# Designing a minibinder for a bacterial anaerobic ribonucleoside-triphosphate reductase activating protein

Target sequence: MTDLRLGGLARLSTCDWPGELVATLFCQGCPWRCPYCHNTHLLSATAPAALTWNEAVAFLESRRGLLDGVVFSGGEPTLQTVLPDAIATVRSMGFKIGLHTAGPFPDRLERVLSLVDWVGFDVKAPFEDYDCLTGVTGSGDKARDSLIRLLAAGTQRDIRITADPAWADAGALERIGHDLAALGAEPPRVQAYRPNT

Starting binder sequence: MEDFFELFFENREEFIKLLKRLIKKLFDRYPDEPDDKIFELVIDFFEEYFDPEEIEKFKVFLREHFPEFVDEIKRERRR

All structures here were computed rather than measured, so every effect on binding is a prediction.

## The contacts of helices 2 and 3

The first design made the binder mutation L18V. Basically, it pushed predicted binding downward. L18, in helix 2, had rested against the target's T14 and L21, and with valine the model found no reliable placement for the binder. Valine is shorter and branches closer to the backbone, so it may have lacked the reach to fill that space. The mutation was dropped.

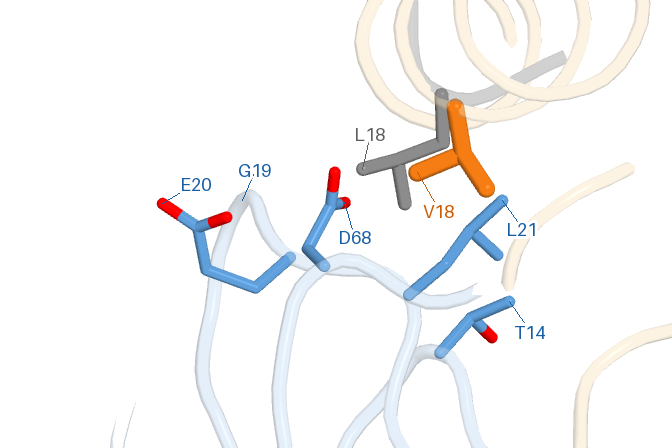
L18V, laid onto the earlier design's pose, is shown near the target's T14, G19, E20, L21 and D68, with the old side chain gray, the new one orange and target residues blue. Dashes in these pictures mark polar contacts in a single prediction; the discussion ignores those that don't recur across predictions.

The next design tried F45I in helix 3. The takeaway was that predicted binding improved. F45 had lain against the target's L12, R63, L66 and L67, whereas isoleucine touched only L12. Meanwhile, the binder's R29 gained a hydrogen bond to the backbone of the target's R64. Removing the bulky ring may have let helix 2 settle against that loop, repaying the lost contacts. This became the best design so far, and F45I was carried forward.

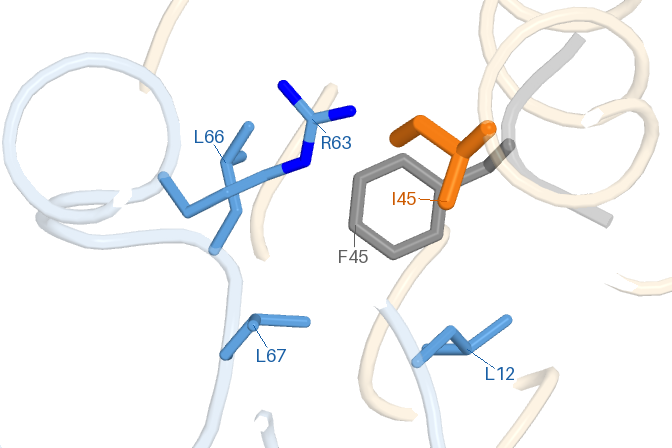
F45I is shown with the target's L12, R63, L66 and L67.

## Helix 2 and the target loop around L66

L18N, K25R and R29V were then made together. From what the model said, they likely diminished binding sharply. In the best design so far, L18 lay against the target's T14, G19, E20 and L21. K25 touched the target's L66 and formed a salt bridge with its D68, while R29 touched L66 and bonded to the R64 backbone. The variant had no dependable pose and was discarded. Asparagine put a polar group into a packing site, and valine has no side-chain hydrogen-bond donor, but the blame could not be divided.

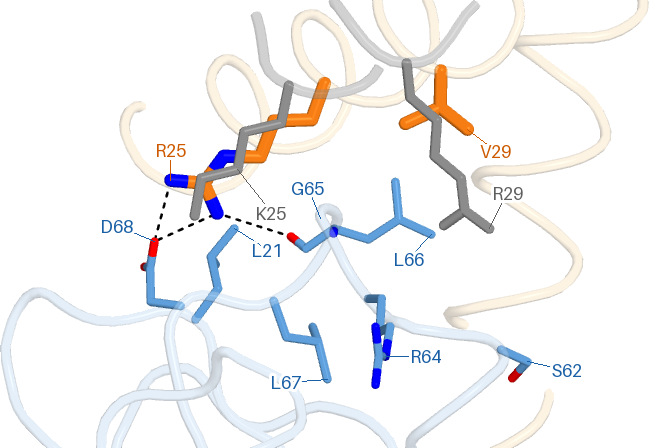
K25R and R29V are shown with the target's L21, the stretch from R64 to D68, and S62.

R29L was tested alone. Set against the best design so far, it was a weaker predicted binder. Leucine still touched the target's L66 and also reached G65, but the hydrogen bond to the R64 backbone disappeared. Exposed backbone carbonyls are good partners for arginine's guanidinium group, and nonpolar contact apparently could not replace that pairing. R29 stayed.

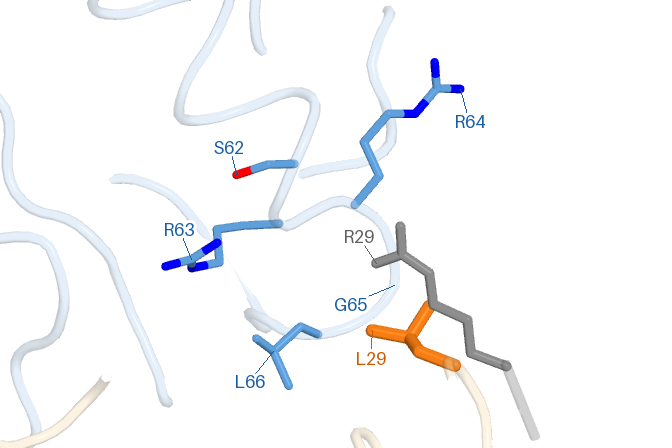
R29L is shown beside the target's S62, R63, R64, G65 and L66.

The following design carried L22R, which was expected to bind the target far less tightly than the best design so far. L22 had sat against the target's L21 and L66, making a small cluster of leucines. With arginine, the complex could no longer be modelled with confidence. Burying a charge among hydrocarbon side chains is costly, which probably explained the loss. L22 was kept.

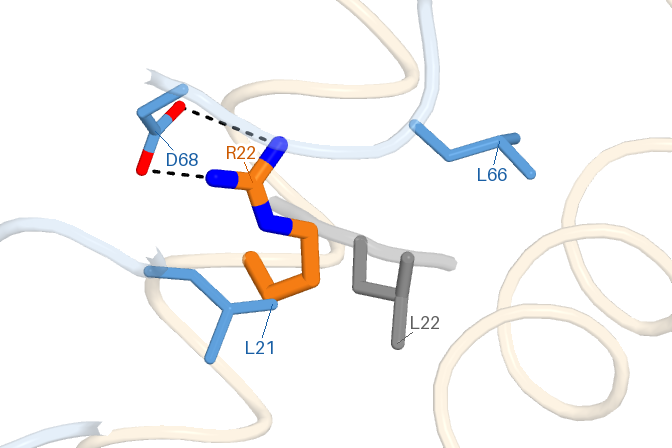
L22R is shown with the target's L21, L66 and D68.

## The surface around the target's L12, T14 and G19

Another design combined F15Y, L18V and F46W. Basically, the set pushed predicted binding steeply downward. The binder's F15 had only grazed the target's T14, L18 had covered the patch from T14 to L21, and F46 in helix 3 had leaned on the target's L12. No convincing pose remained, and the set was dropped. Because L18V had already been unfavorable alone in the starting design, this said little about the two enlarged rings.

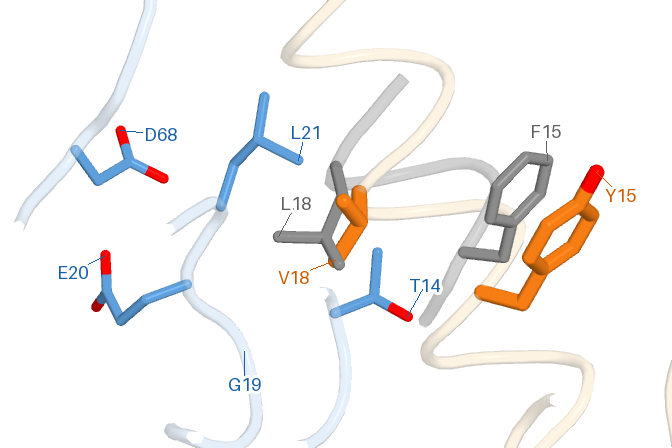
L18V and F15Y are shown near the target's T14, G19, E20, L21 and D68.

F9H, E10L, R21K and I45W came next. The takeaway was that predicted binding deteriorated badly. In helix 1, F9 had just brushed the target's T14, and E10 had made no lasting contact. The binder's R21 had bonded to the target's G19 backbone and formed salt bridges with E20 and D68, while I45 had touched L12. The variant's placement was uncertain. Lysine keeps the charge but cannot bridge several partners as readily as arginine, and tryptophan returned bulk to position 45. Either could have mattered, and none of the mutations was kept.

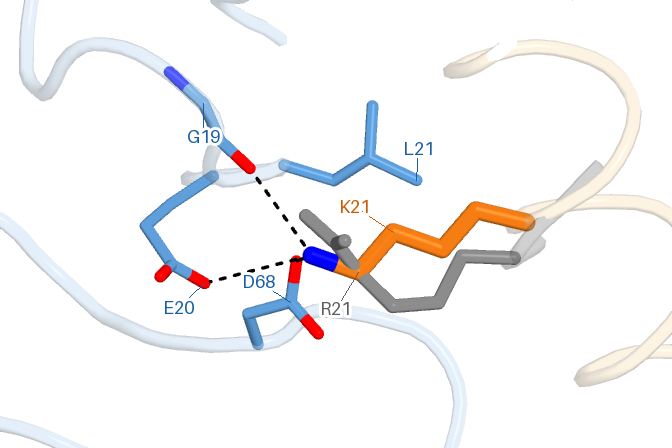
R21K is shown with the target's G19, E20, L21 and D68.

A further design made E10K, L18F and L22K. From what the model said, these likely weakened binding greatly. E10 had no regular partner on the target, but L18 and L22 had both pressed on the target's L21, with L22 also meeting L66. The model gave no trustworthy complex. Lysine at position 22 plausibly met the same difficulty as arginine, and a rigid ring at position 18 may have fitted poorly, though neither was isolated. The set was rejected.

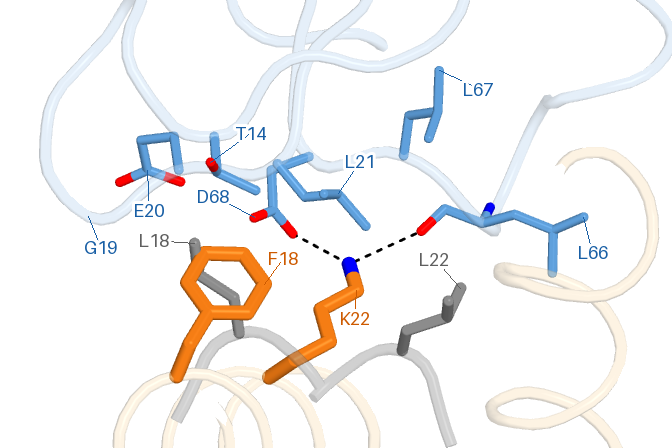
L18F and L22K are shown with target residues including T14, L21, L66 and D68.

E2M, L18V and R21K were then combined. Set against the best design so far, this variant was a much weaker predicted binder. E2, near the binder's N-terminus, had no stable target contact, whereas L18 and R21 had both engaged the target's G19 and E20. Again no pose was well supported, and the design was dropped. With L18V present, the result could not establish whether lysine was tolerable at position 21.

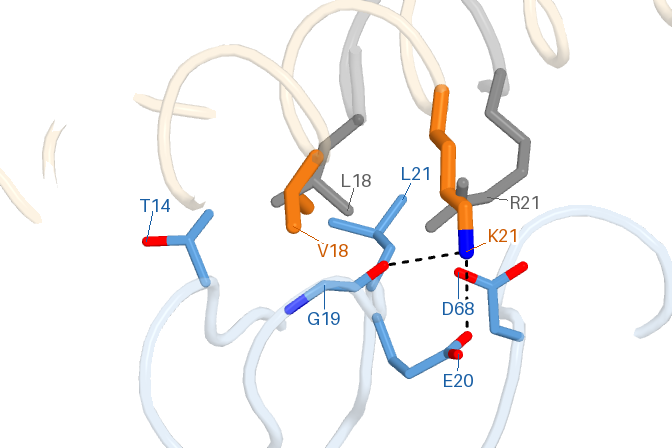
R21K and L18V are shown near the target's T14, G19, E20, L21 and D68.

## The target's R11 and R64

The next design carried L18H, R29K and E48M. It was expected to bind much less tightly than the best design so far. Histidine brought a polar ring to L18's packing site, lysine replaced the arginine that bonded to the target's R64 backbone, and methionine removed the negative charge from E48, which lay against the target's R11. The binder was not placed reliably. Each change offered a possible cause, and all were discarded.

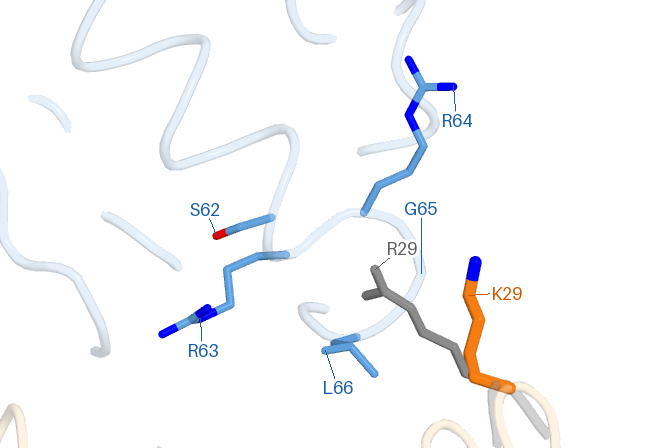
R29K, laid onto the earlier design's pose, is shown beside the target's loop from S62 to L66.

R29Y was tried by itself. Basically, it pushed predicted binding far downward. Arginine had bonded to the target's R64 backbone and touched L66, while tyrosine left no credible pose. Tyrosine can donate a hydrogen bond, but it is uncharged and much less flexible. Together with R29L, this suggested that the loop suited arginine's particular combination of reach, charge and donors. R29 was retained.

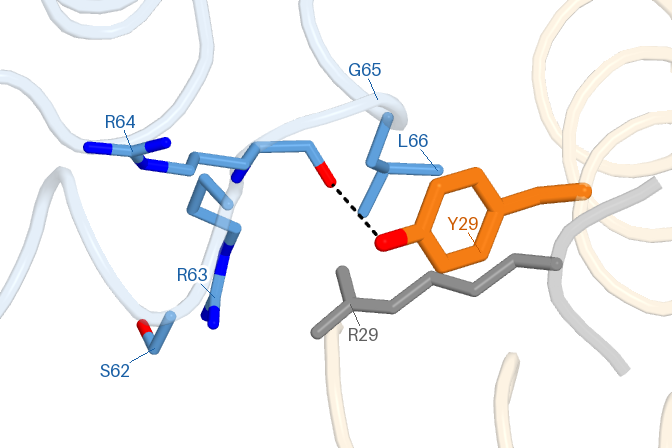
R29Y is shown with the target's S62, R63, R64, G65 and L66.

## The binder's N-terminus and the wider scaffold

F4P, K25G and Y49V were introduced together. The takeaway was that predicted binding improved greatly. F4 had made no consistent contact, but proline, at the start of helix 1, rested on the target's T14, and the binder's E2 gained a backbone hydrogen bond to T14. Glycine at position 25 gave up the salt bridge to the target's D68 and only skimmed G65 and L66. Valine at position 49 kept tyrosine's contact with the target's L12.

Proline may have organized the N-terminus, and the smaller side chains may have allowed a closer fit, but no mutation could be credited individually. All three were carried forward in the new best design so far.

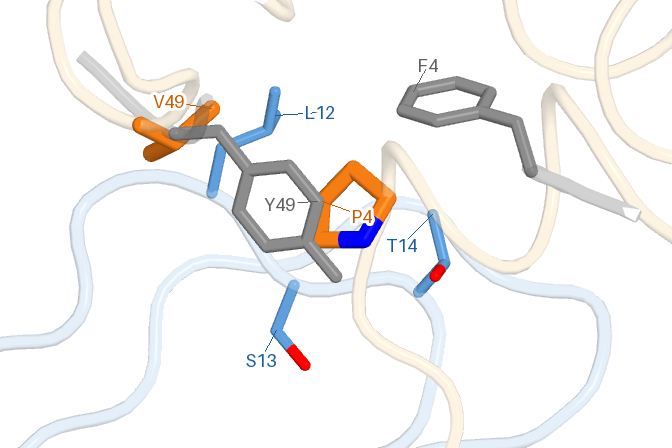
Y49V and F4P are shown with the target's L12, S13 and T14.

The following design made D3E, L7E, L22K and L26T. From what the model said, they likely diminished binding severely. D3 had formed a backbone hydrogen bond to the target's T14, and L7 had packed against the same residue. L22 had met the target's L21 and L66, and L26 had also rested on L66. The variant lacked a reliable pose and was dropped. Replacing these leucines with charged or polar residues probably disrupted the nonpolar face, although their separate effects were unknown.

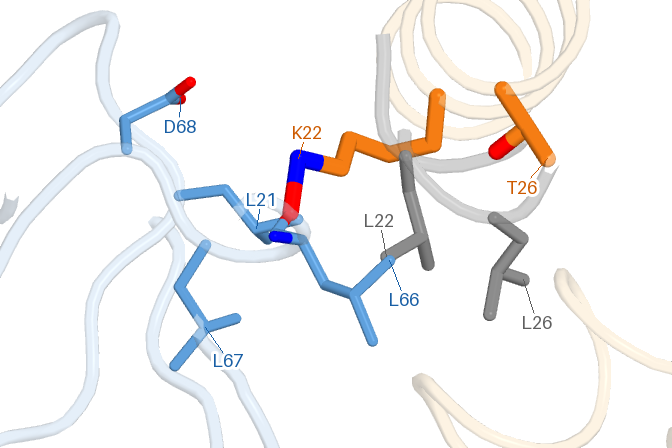
L22K and L26T are shown with the target's L21, L66, L67 and D68.

D51T changed a binder loop after helix 3. Set against the best design so far, it was a weaker predicted binder. Neither aspartate nor threonine made steady contact with the target, yet the backbone hydrogen bond between the binder's E2 and the target's T14 was lost. The contacts did not explain this distant effect. D51 stayed.

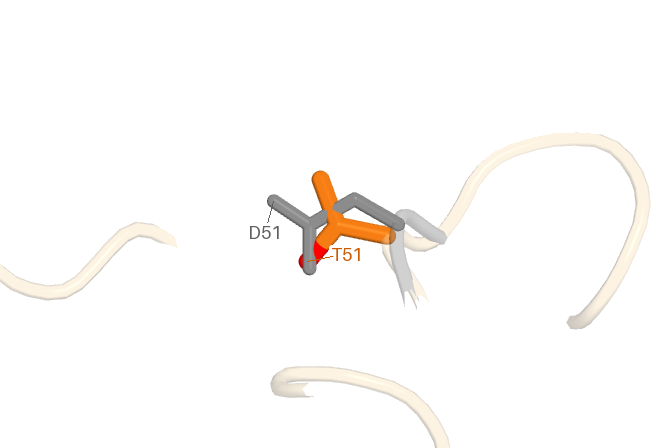
D51T is shown with no target residue close enough to be drawn.

Another design combined E2L with the helix 4 mutations P67N, V70A and R77L. It was expected to bind more tightly than the best design so far. Leucine at position 2 preserved the hydrogen bond to the target's T14, which used the backbone and so did not require glutamate. The helix 4 positions had no persistent target contact before or after. The contacts therefore left the gain unexplained, and all four mutations were kept as a group.

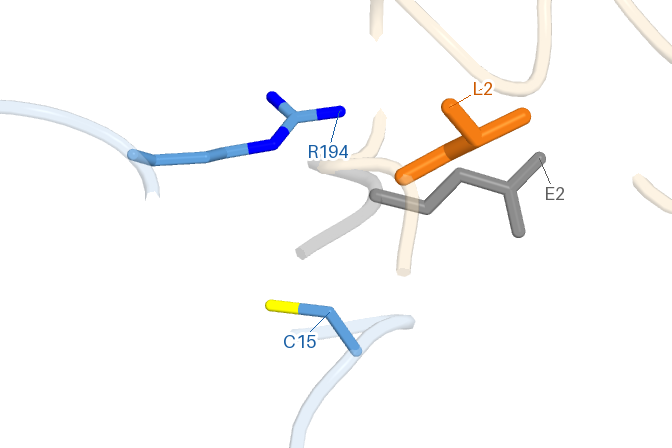
E2L is shown near the target's C15 and R194.

## The complete interface

That design was the best overall, with a confidently modelled interface and far better predicted binding than the start. It carried E2L, F4P, K25G, F45I, Y49V, P67N, V70A and R77L.

Final binder sequence: MLDPFELFFENREEFIKLLKRLIKGLFDRYPDEPDDKIFELVIDIFEEVFDPEEIEKFKVFLREHFNEFADEIKRELRR

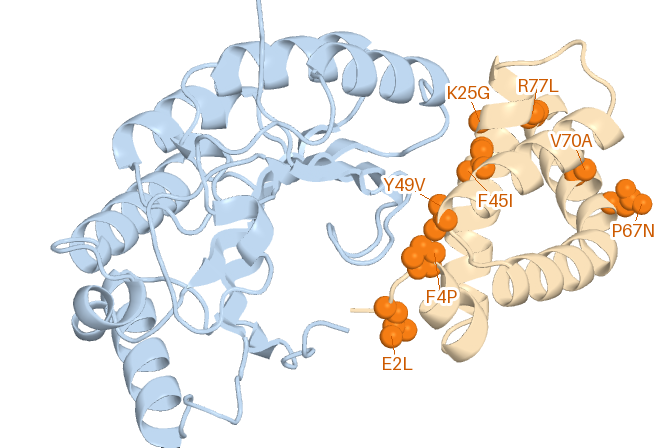
The whole final complex is shown with the target pale blue, the binder pale orange and the side chains that differ from the start as orange spheres.

The predictions favored a nonpolar face, with the binder's P4, L7 and L18 on the target's T14, L22 and L26 on its L66, and F46 and V49 on its L12. Around that face, they favored arginine at binder position 29, bonding to the backbone of the target's E61, S62 and R64.

Other polar contacts were present in the best model but were not tested individually. The binder's R21 paired with the target's G19 backbone and D68, E48 with R11 and R63, and E6 with R194. The binder's N-terminal backbone bonded to the target's T14 and R194.

The predictions also favored isoleucine over phenylalanine at binder position 45 and, as a group, proline at 4 with smaller residues at 25 and 49. They argued against shortening L18, putting a positive charge at position 22, replacing R29, or exchanging D51 for threonine.